Scientist: An arginine flanked by an asparagine and a histidine marks a loop on our target, ribosomal protein uL18 from Streptomyces coelicolor.

The target reads: MAYGQKILKGDAYKRAAIKRRHIRIRKNLSGTAERPRLVVTRSNRHIVAQVIDDIKGHTLASASTLDTSIRGGEADKSAQAKQVGALVAERAKAAGVEAVVFDRGGNQYAGRIAALADAAREAGLKF

The starting minibinder reads: SKYQALGLRLADLIDEPPSEEVAREAMRQLLELMEKGRFPLTEEQLDGIPAVPDSPENQEILDRMRQAAREAAEAARQ

Backbone model:
């Protein structure tokens, strides 16, 4: 009986299955050209939203409180976050993006993050 | 990324610096990020930077920032 040949094939199958699972997991964490990643970064005074194609490493749209149309206004930080959300959504749509994956970056969905995200949805980004 | 967070903290310092020396150092660090392509800013965004005292040192930093912004915009078109 040639028992050992079947065992060797089983090991190769297990390694391929493990590799396929790792690829699938990374795919779920990355933005693509069809559904880019909307990522938000903030500081005490500023907030930035970027729409990123992680496959190509390209930023497809960006908006922030560094933009002069938003910077230095009398609006509070939450209102400025809404302006950034609306503006990044407009720019993303102009670049042909309709849907995104929202990346909180480990932050809570509250405060300025929520204000930005809600405004981006109201402006027509799907996520 | 850590570079976006650093760039925003430098912008915070530039907006309300505790001293002229801190503002200048924050601008130098921001310029370095811009020149390395880690935190690109547009010329429009640079127009929003608060006025700084007119000195040869500050003017050199601002000139280099504008050049870095023009180079980043040119690279993006290519």

Where do they meet?

Colleague: Binder helix 1 lies against target strand residues T41, V48 and Q50 and the loop from S43 to H46, which holds that arginine, R45. Helix 3 meets the target's L66, D67, T68 and R71. All structures and outcomes here are computed, not measured.

Scientist: Each step alters the template, the best binder so far. What does D12S do in helix 1?

Colleague: It ranks far worse. D12 hydrogen-bonds to the target's S43 and the backbone of N44 and R45, and packs against R45. With serine, no reliable pose emerges. It is probably too short, and lacks the charge that suits this loop.

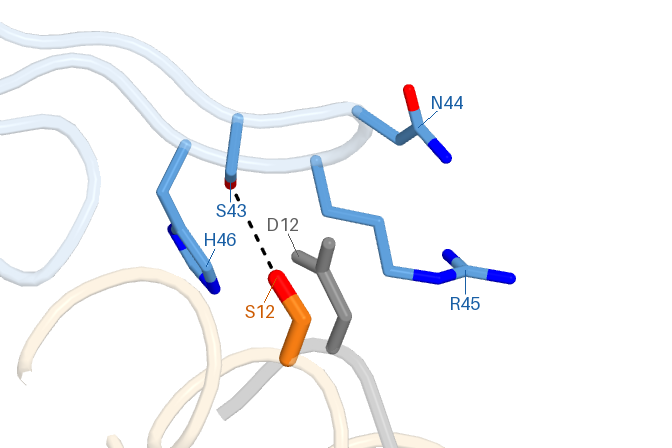
D12S beside target S43 to H46, with the old side chain gray, the new one orange and target residues blue. Only one of the repeated predictions is pictured each time, with dashes for its possible hydrogen bonds; the text goes by what most predictions agree on, which may be fewer bonds.

Scientist: What about D12E with F39Y, a loop replacement?

Colleague: The pair scores far below the template, and the binder's placement becomes uncertain. Glutamate keeps the charge but may overshoot the target loop. Tyrosine adds a hydroxyl where F39 rests on the target's L66, so either could be responsible.

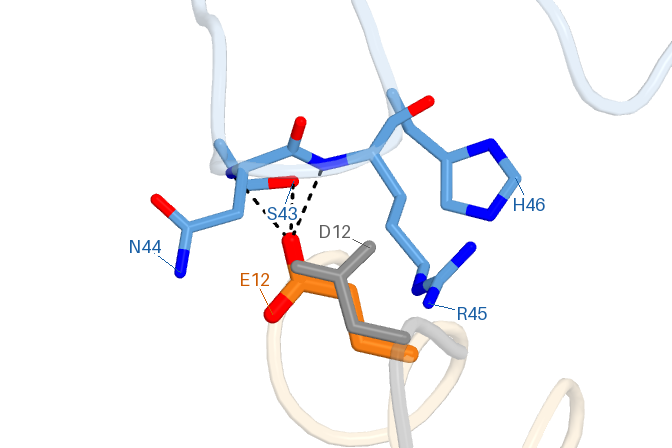
D12E beside target S43 to H46.

Scientist: And L41I, in that same binder loop?

Colleague: It ranks about level, so the template stays. Leucine only grazes the target's L66 and isoleucine makes no lasting contact, which suggests little is at stake in this exchange.

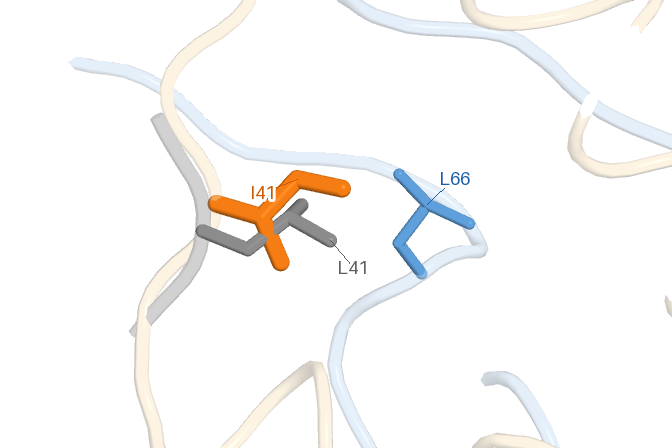
L41I with target L66.

Scientist: How does E44D fare in helix 3?

Colleague: It ranks better and enters the template. Glutamate packs against the target's T68 and hydrogen-bonds to it. Aspartate does both and also bonds to the T68 backbone. That closer fit seems to outweigh having the like charge of target D67 nearby.

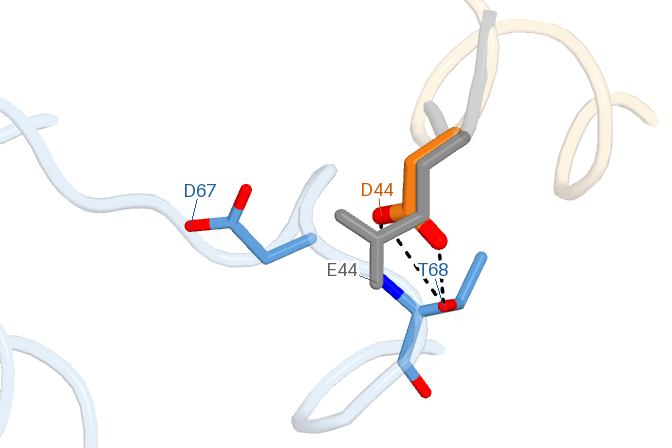
E44D with target D67 and T68.

Scientist: Suppose we combine the loop replacements L41F and P50Q?

Colleague: They are predicted to weaken binding sharply. Phenylalanine packs against the target's L66, which leucine hardly reaches, while glutamine loses proline's faint touch on target R71. The larger ring or the loss of proline's rigidity might disturb the binder, but the contacts don't settle it.

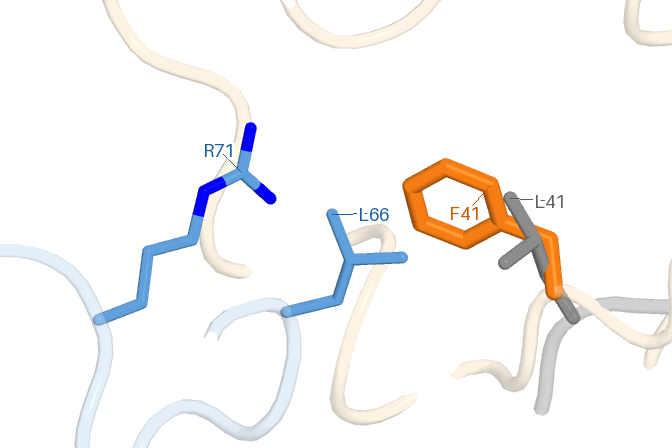
L41F with target L66 and R71.

Scientist: What happens with A5Q and D12H, both in helix 1?

Colleague: That design ranks far worse, with no dependable pose. Glutamine adds bulk where A5 skims the target's T41, and histidine puts a mostly neutral ring where aspartate bonds to the S43 loop. Their effects can't be separated.

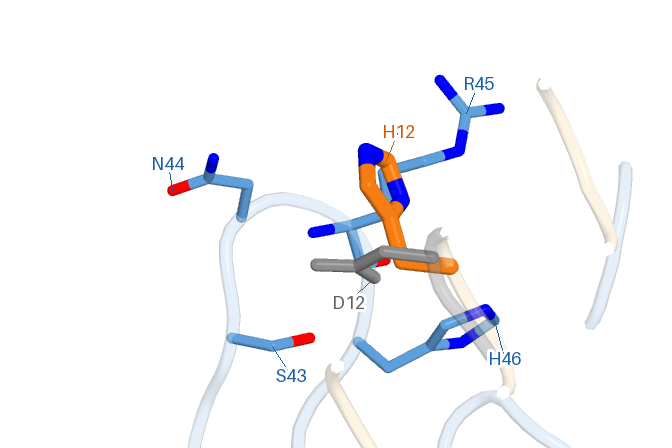
D12H laid onto the earlier pose, beside target S43 to H46.

Scientist: And D12N alone?

Colleague: It is expected to hurt badly, and again the binder finds no clear position. Asparagine is about aspartate's size, but one oxygen becomes a hydrogen-bond donor and the charge disappears. I infer that the backbone of target N44 and R45 favors a charged acceptor.

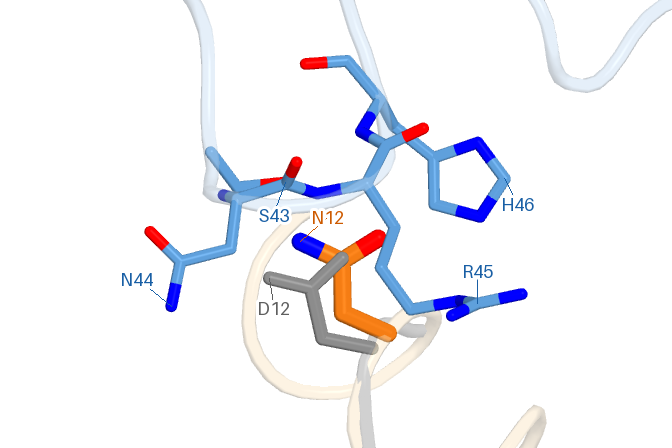
D12N laid onto the earlier pose, beside target S43 to H46.

Scientist: What of P40E in a loop, plus Q59R in helix 4?

Colleague: Together they score above the template, and both carry forward. Neither position touches the target steadily, before or after. Binder L8 even loses its packing on target H46, as does binder F39 on target L66, so the contacts don't explain the gain.

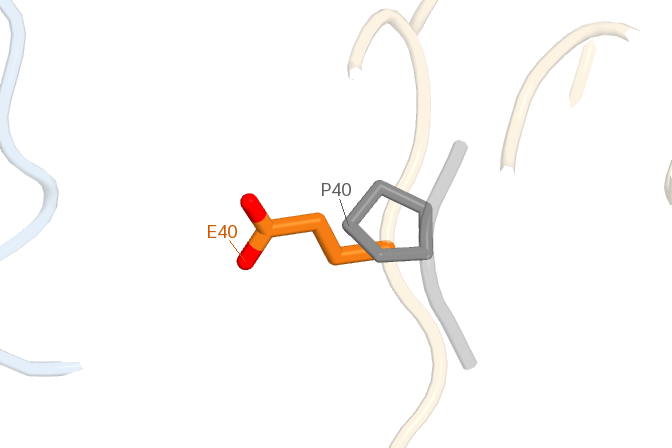
P40E, with no target residue close enough to draw.

Scientist: How about Q4S in helix 1 with G48Q in helix 3?

Colleague: The result is predicted to bind far worse, and its pose is unresolved. Q4 packs on the target's T41 and hydrogen-bonds to Q50, which serine may not reach. G48 bonds to target R71 through its backbone, an approach a side chain could obstruct. Either might account for it.

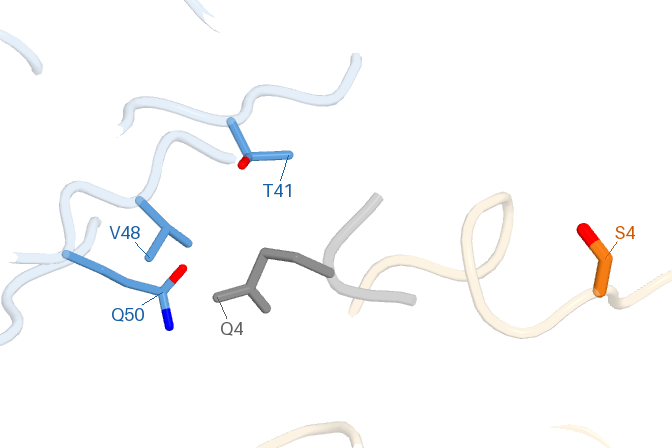
Q4S laid onto the earlier pose, with target T41, V48 and Q50.

Scientist: What does D12F give?

Colleague: It scores far below the template, with no trustworthy pose. A phenyl ring can't reproduce aspartate's hydrogen bonds to the target's S43, N44 and R45, and is probably too bulky for that polar spot.

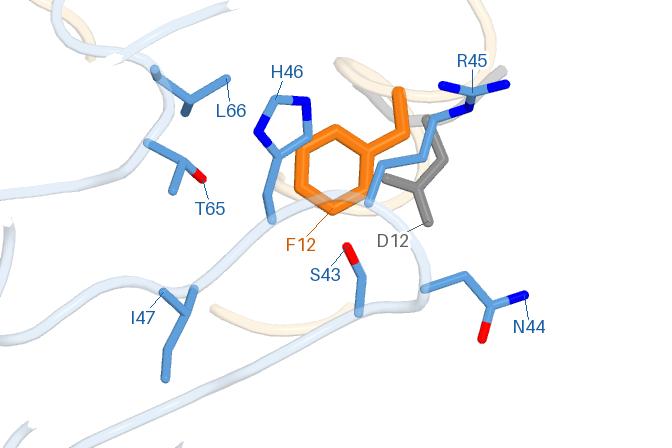
D12F laid onto the earlier pose, with target S43 to I47, T65 and L66.

Scientist: And R9H, also in helix 1?

Colleague: Expect it to hurt a great deal. R9 only brushes the target's S43, and histidine has no steady contact, yet the pose shifts. Binder Q4 comes off target T41, and binder D12 loses its packing and backbone bond at target R45. Arginine may help position the helix indirectly.

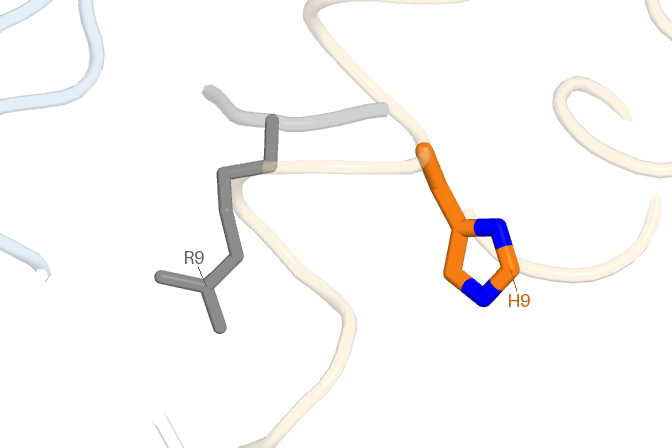
R9H, with the old binder laid onto the new pose and no target residue close enough to draw.

Scientist: What about Q4Y with the loop replacement P18E?

Colleague: This pair is predicted to strengthen binding and joins the template. Tyrosine keeps glutamine's packing on target T41 and hydrogen bond to Q50, and adds packing on V48 and Q50. Binder L8 regains target H46. Position 18 has no steady contact either way, so the ring is the likelier cause, though it isn't isolated.

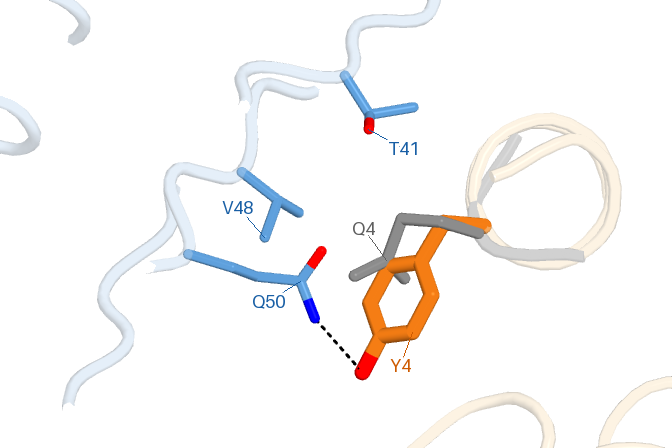
Q4Y with target T41, V48 and Q50.

Scientist: Does I49L, in a loop, change anything?

Colleague: It scores about the same and isn't kept. Both side chains just skim the target's R71, so their different branching seems to matter little.

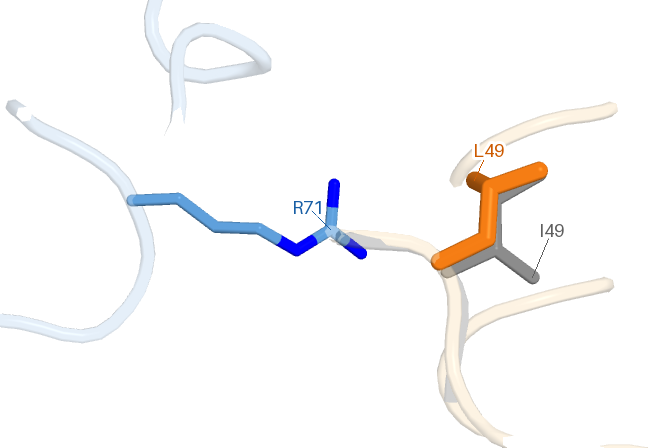
I49L with target R71.

Scientist: And A5L together with D44N?

Colleague: They rank worse. Leucine packs on the target's T41, which alanine scarcely meets. Asparagine keeps the T68 contacts and removes the like charge beside target D67. Binder L8 gains target S43, but binder D15 loses a salt bridge to target R45. That loss may matter, though I can't assign it to either replacement.

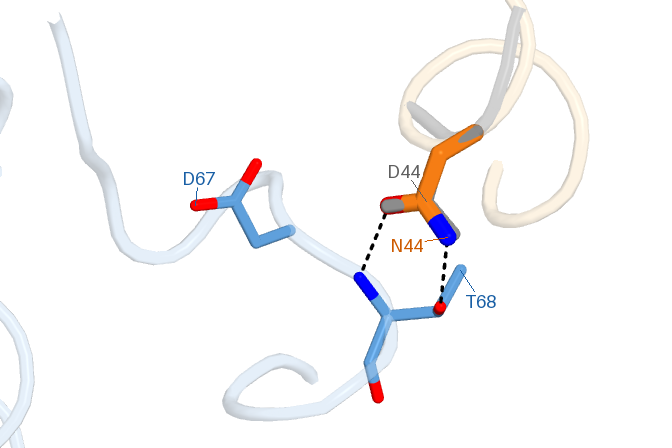
D44N with target D67 and T68, the old binder laid onto the new pose.

Scientist: Where do Y4L and I49V land?

Colleague: Below the template. Leucine still packs on the target's T41 and V48 but gives up tyrosine's packing and hydrogen bond at Q50, and binder L8 loses target H46. Valine grazes target R71 just as isoleucine does, so I suspect position 4.

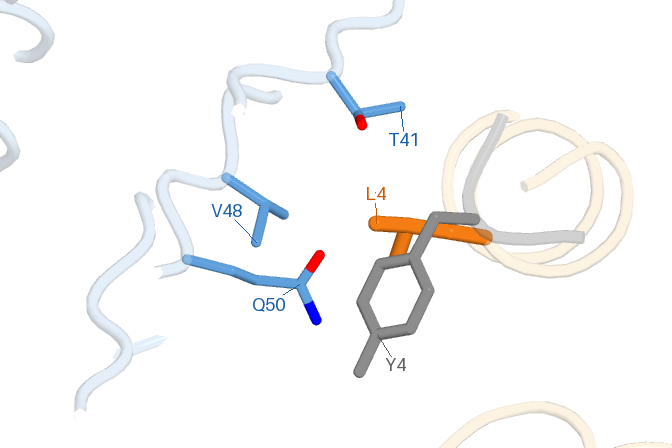
Y4L with target T41, V48 and Q50.

Scientist: What does L8I do in helix 1?

Colleague: It is predicted to bind much worse. Leucine nestles among the target's T41, R42, H46 and V48. Isoleucine keeps T41 and R42 but trades H46 and V48 for S43. Branching next to the backbone may suit this spot, or the helix, less well.

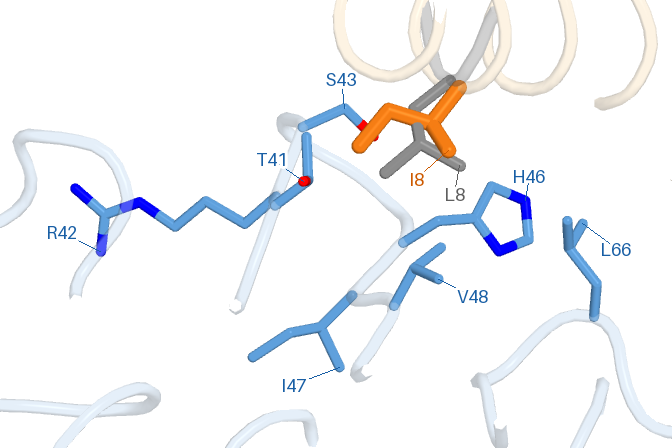
L8I with target T41 to S43, H46 to V48, and L66.

Scientist: And Y4F with A11L, in the same helix?

Colleague: That combination ranks far worse. Phenylalanine keeps tyrosine's packing but has no hydroxyl to bond to target Q50. Leucine presses on target L66, where alanine lightly touches H46 and L66. Binder D12 gains packing on target N44, but binder L8 loses H46 and binder Q45 loses its bonds to target S64 and D67. The missing hydroxyl and crowding at position 11 are both plausible causes.

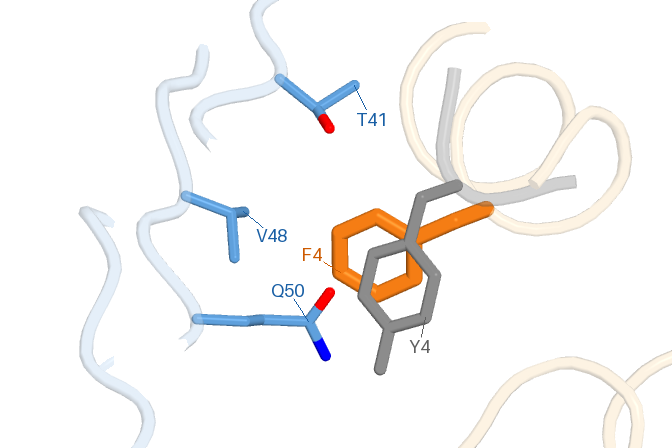
Y4F with target T41, V48 and Q50.

Scientist: What if L8I comes with P50A?

Colleague: It scores far below the template. Here isoleucine keeps all of leucine's partners and adds target S43, while alanine, like proline, hardly touches target R71. Binder Y4 trades target V48 for I52, and binder E40 bonds to target T59. Since both L8I designs fall, isoleucine's shape looks a likelier problem than any particular lost contact.

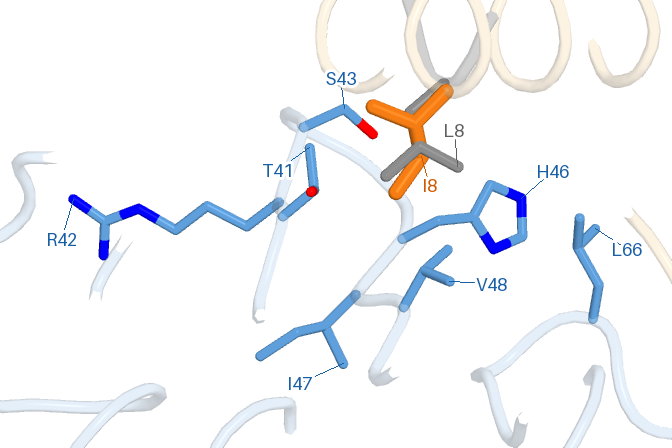
L8I with target T41 to S43, H46 to V48, and L66.

Scientist: Which design comes out best overall?

Colleague: The template carrying Q4Y, P18E, P40E, E44D and Q59R. It ranks far better than the start, and its interface is predicted with confidence.

Its sequence is: SKYYALGLRLADLIDEPESEEVAREAMRQLLELMEKGRFELTEDQLDGIPAVPDSPENREILDRMRQAAREAAEAARQ

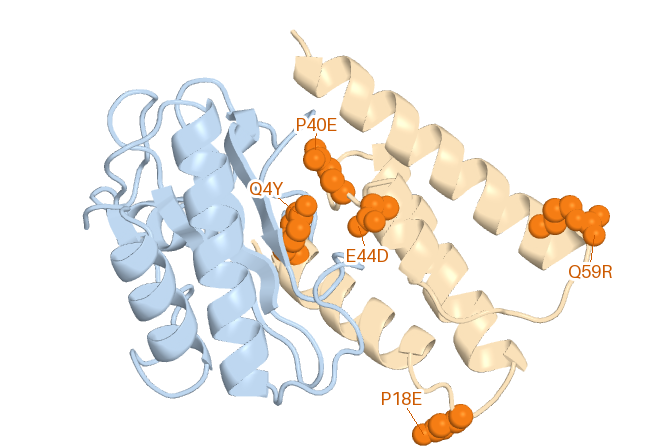
The final complex, with the target pale blue, the binder pale orange and side chains that differ from the start as orange spheres.

Scientist: So what does this target want from a binder?

Colleague: The predictions favor a short, charged acceptor, D12, against the target's S43 to R45 loop, with leucine at 8 among T41, R42, H46 and V48. Position 4 seems to suit tyrosine, which both packs on the strands and hydrogen-bonds to Q50. At 44, aspartate is favored over glutamate for engaging target T68.

Binder D15 and E16 form salt bridges with target R45, and D15 also engages H46 and R71. Binder Q45 bonds to target S64 and D67, and the backbone of binder G48 to R71. None of those binder positions is varied alone, so keeping them rests on their modelled contacts.

The predictions argue against replacing D12, isoleucine at 8 and histidine at 9. More tentatively, they discourage extra bulk at 5, 11, 41 or 48 and losing P50, since those changes appear only in pairs.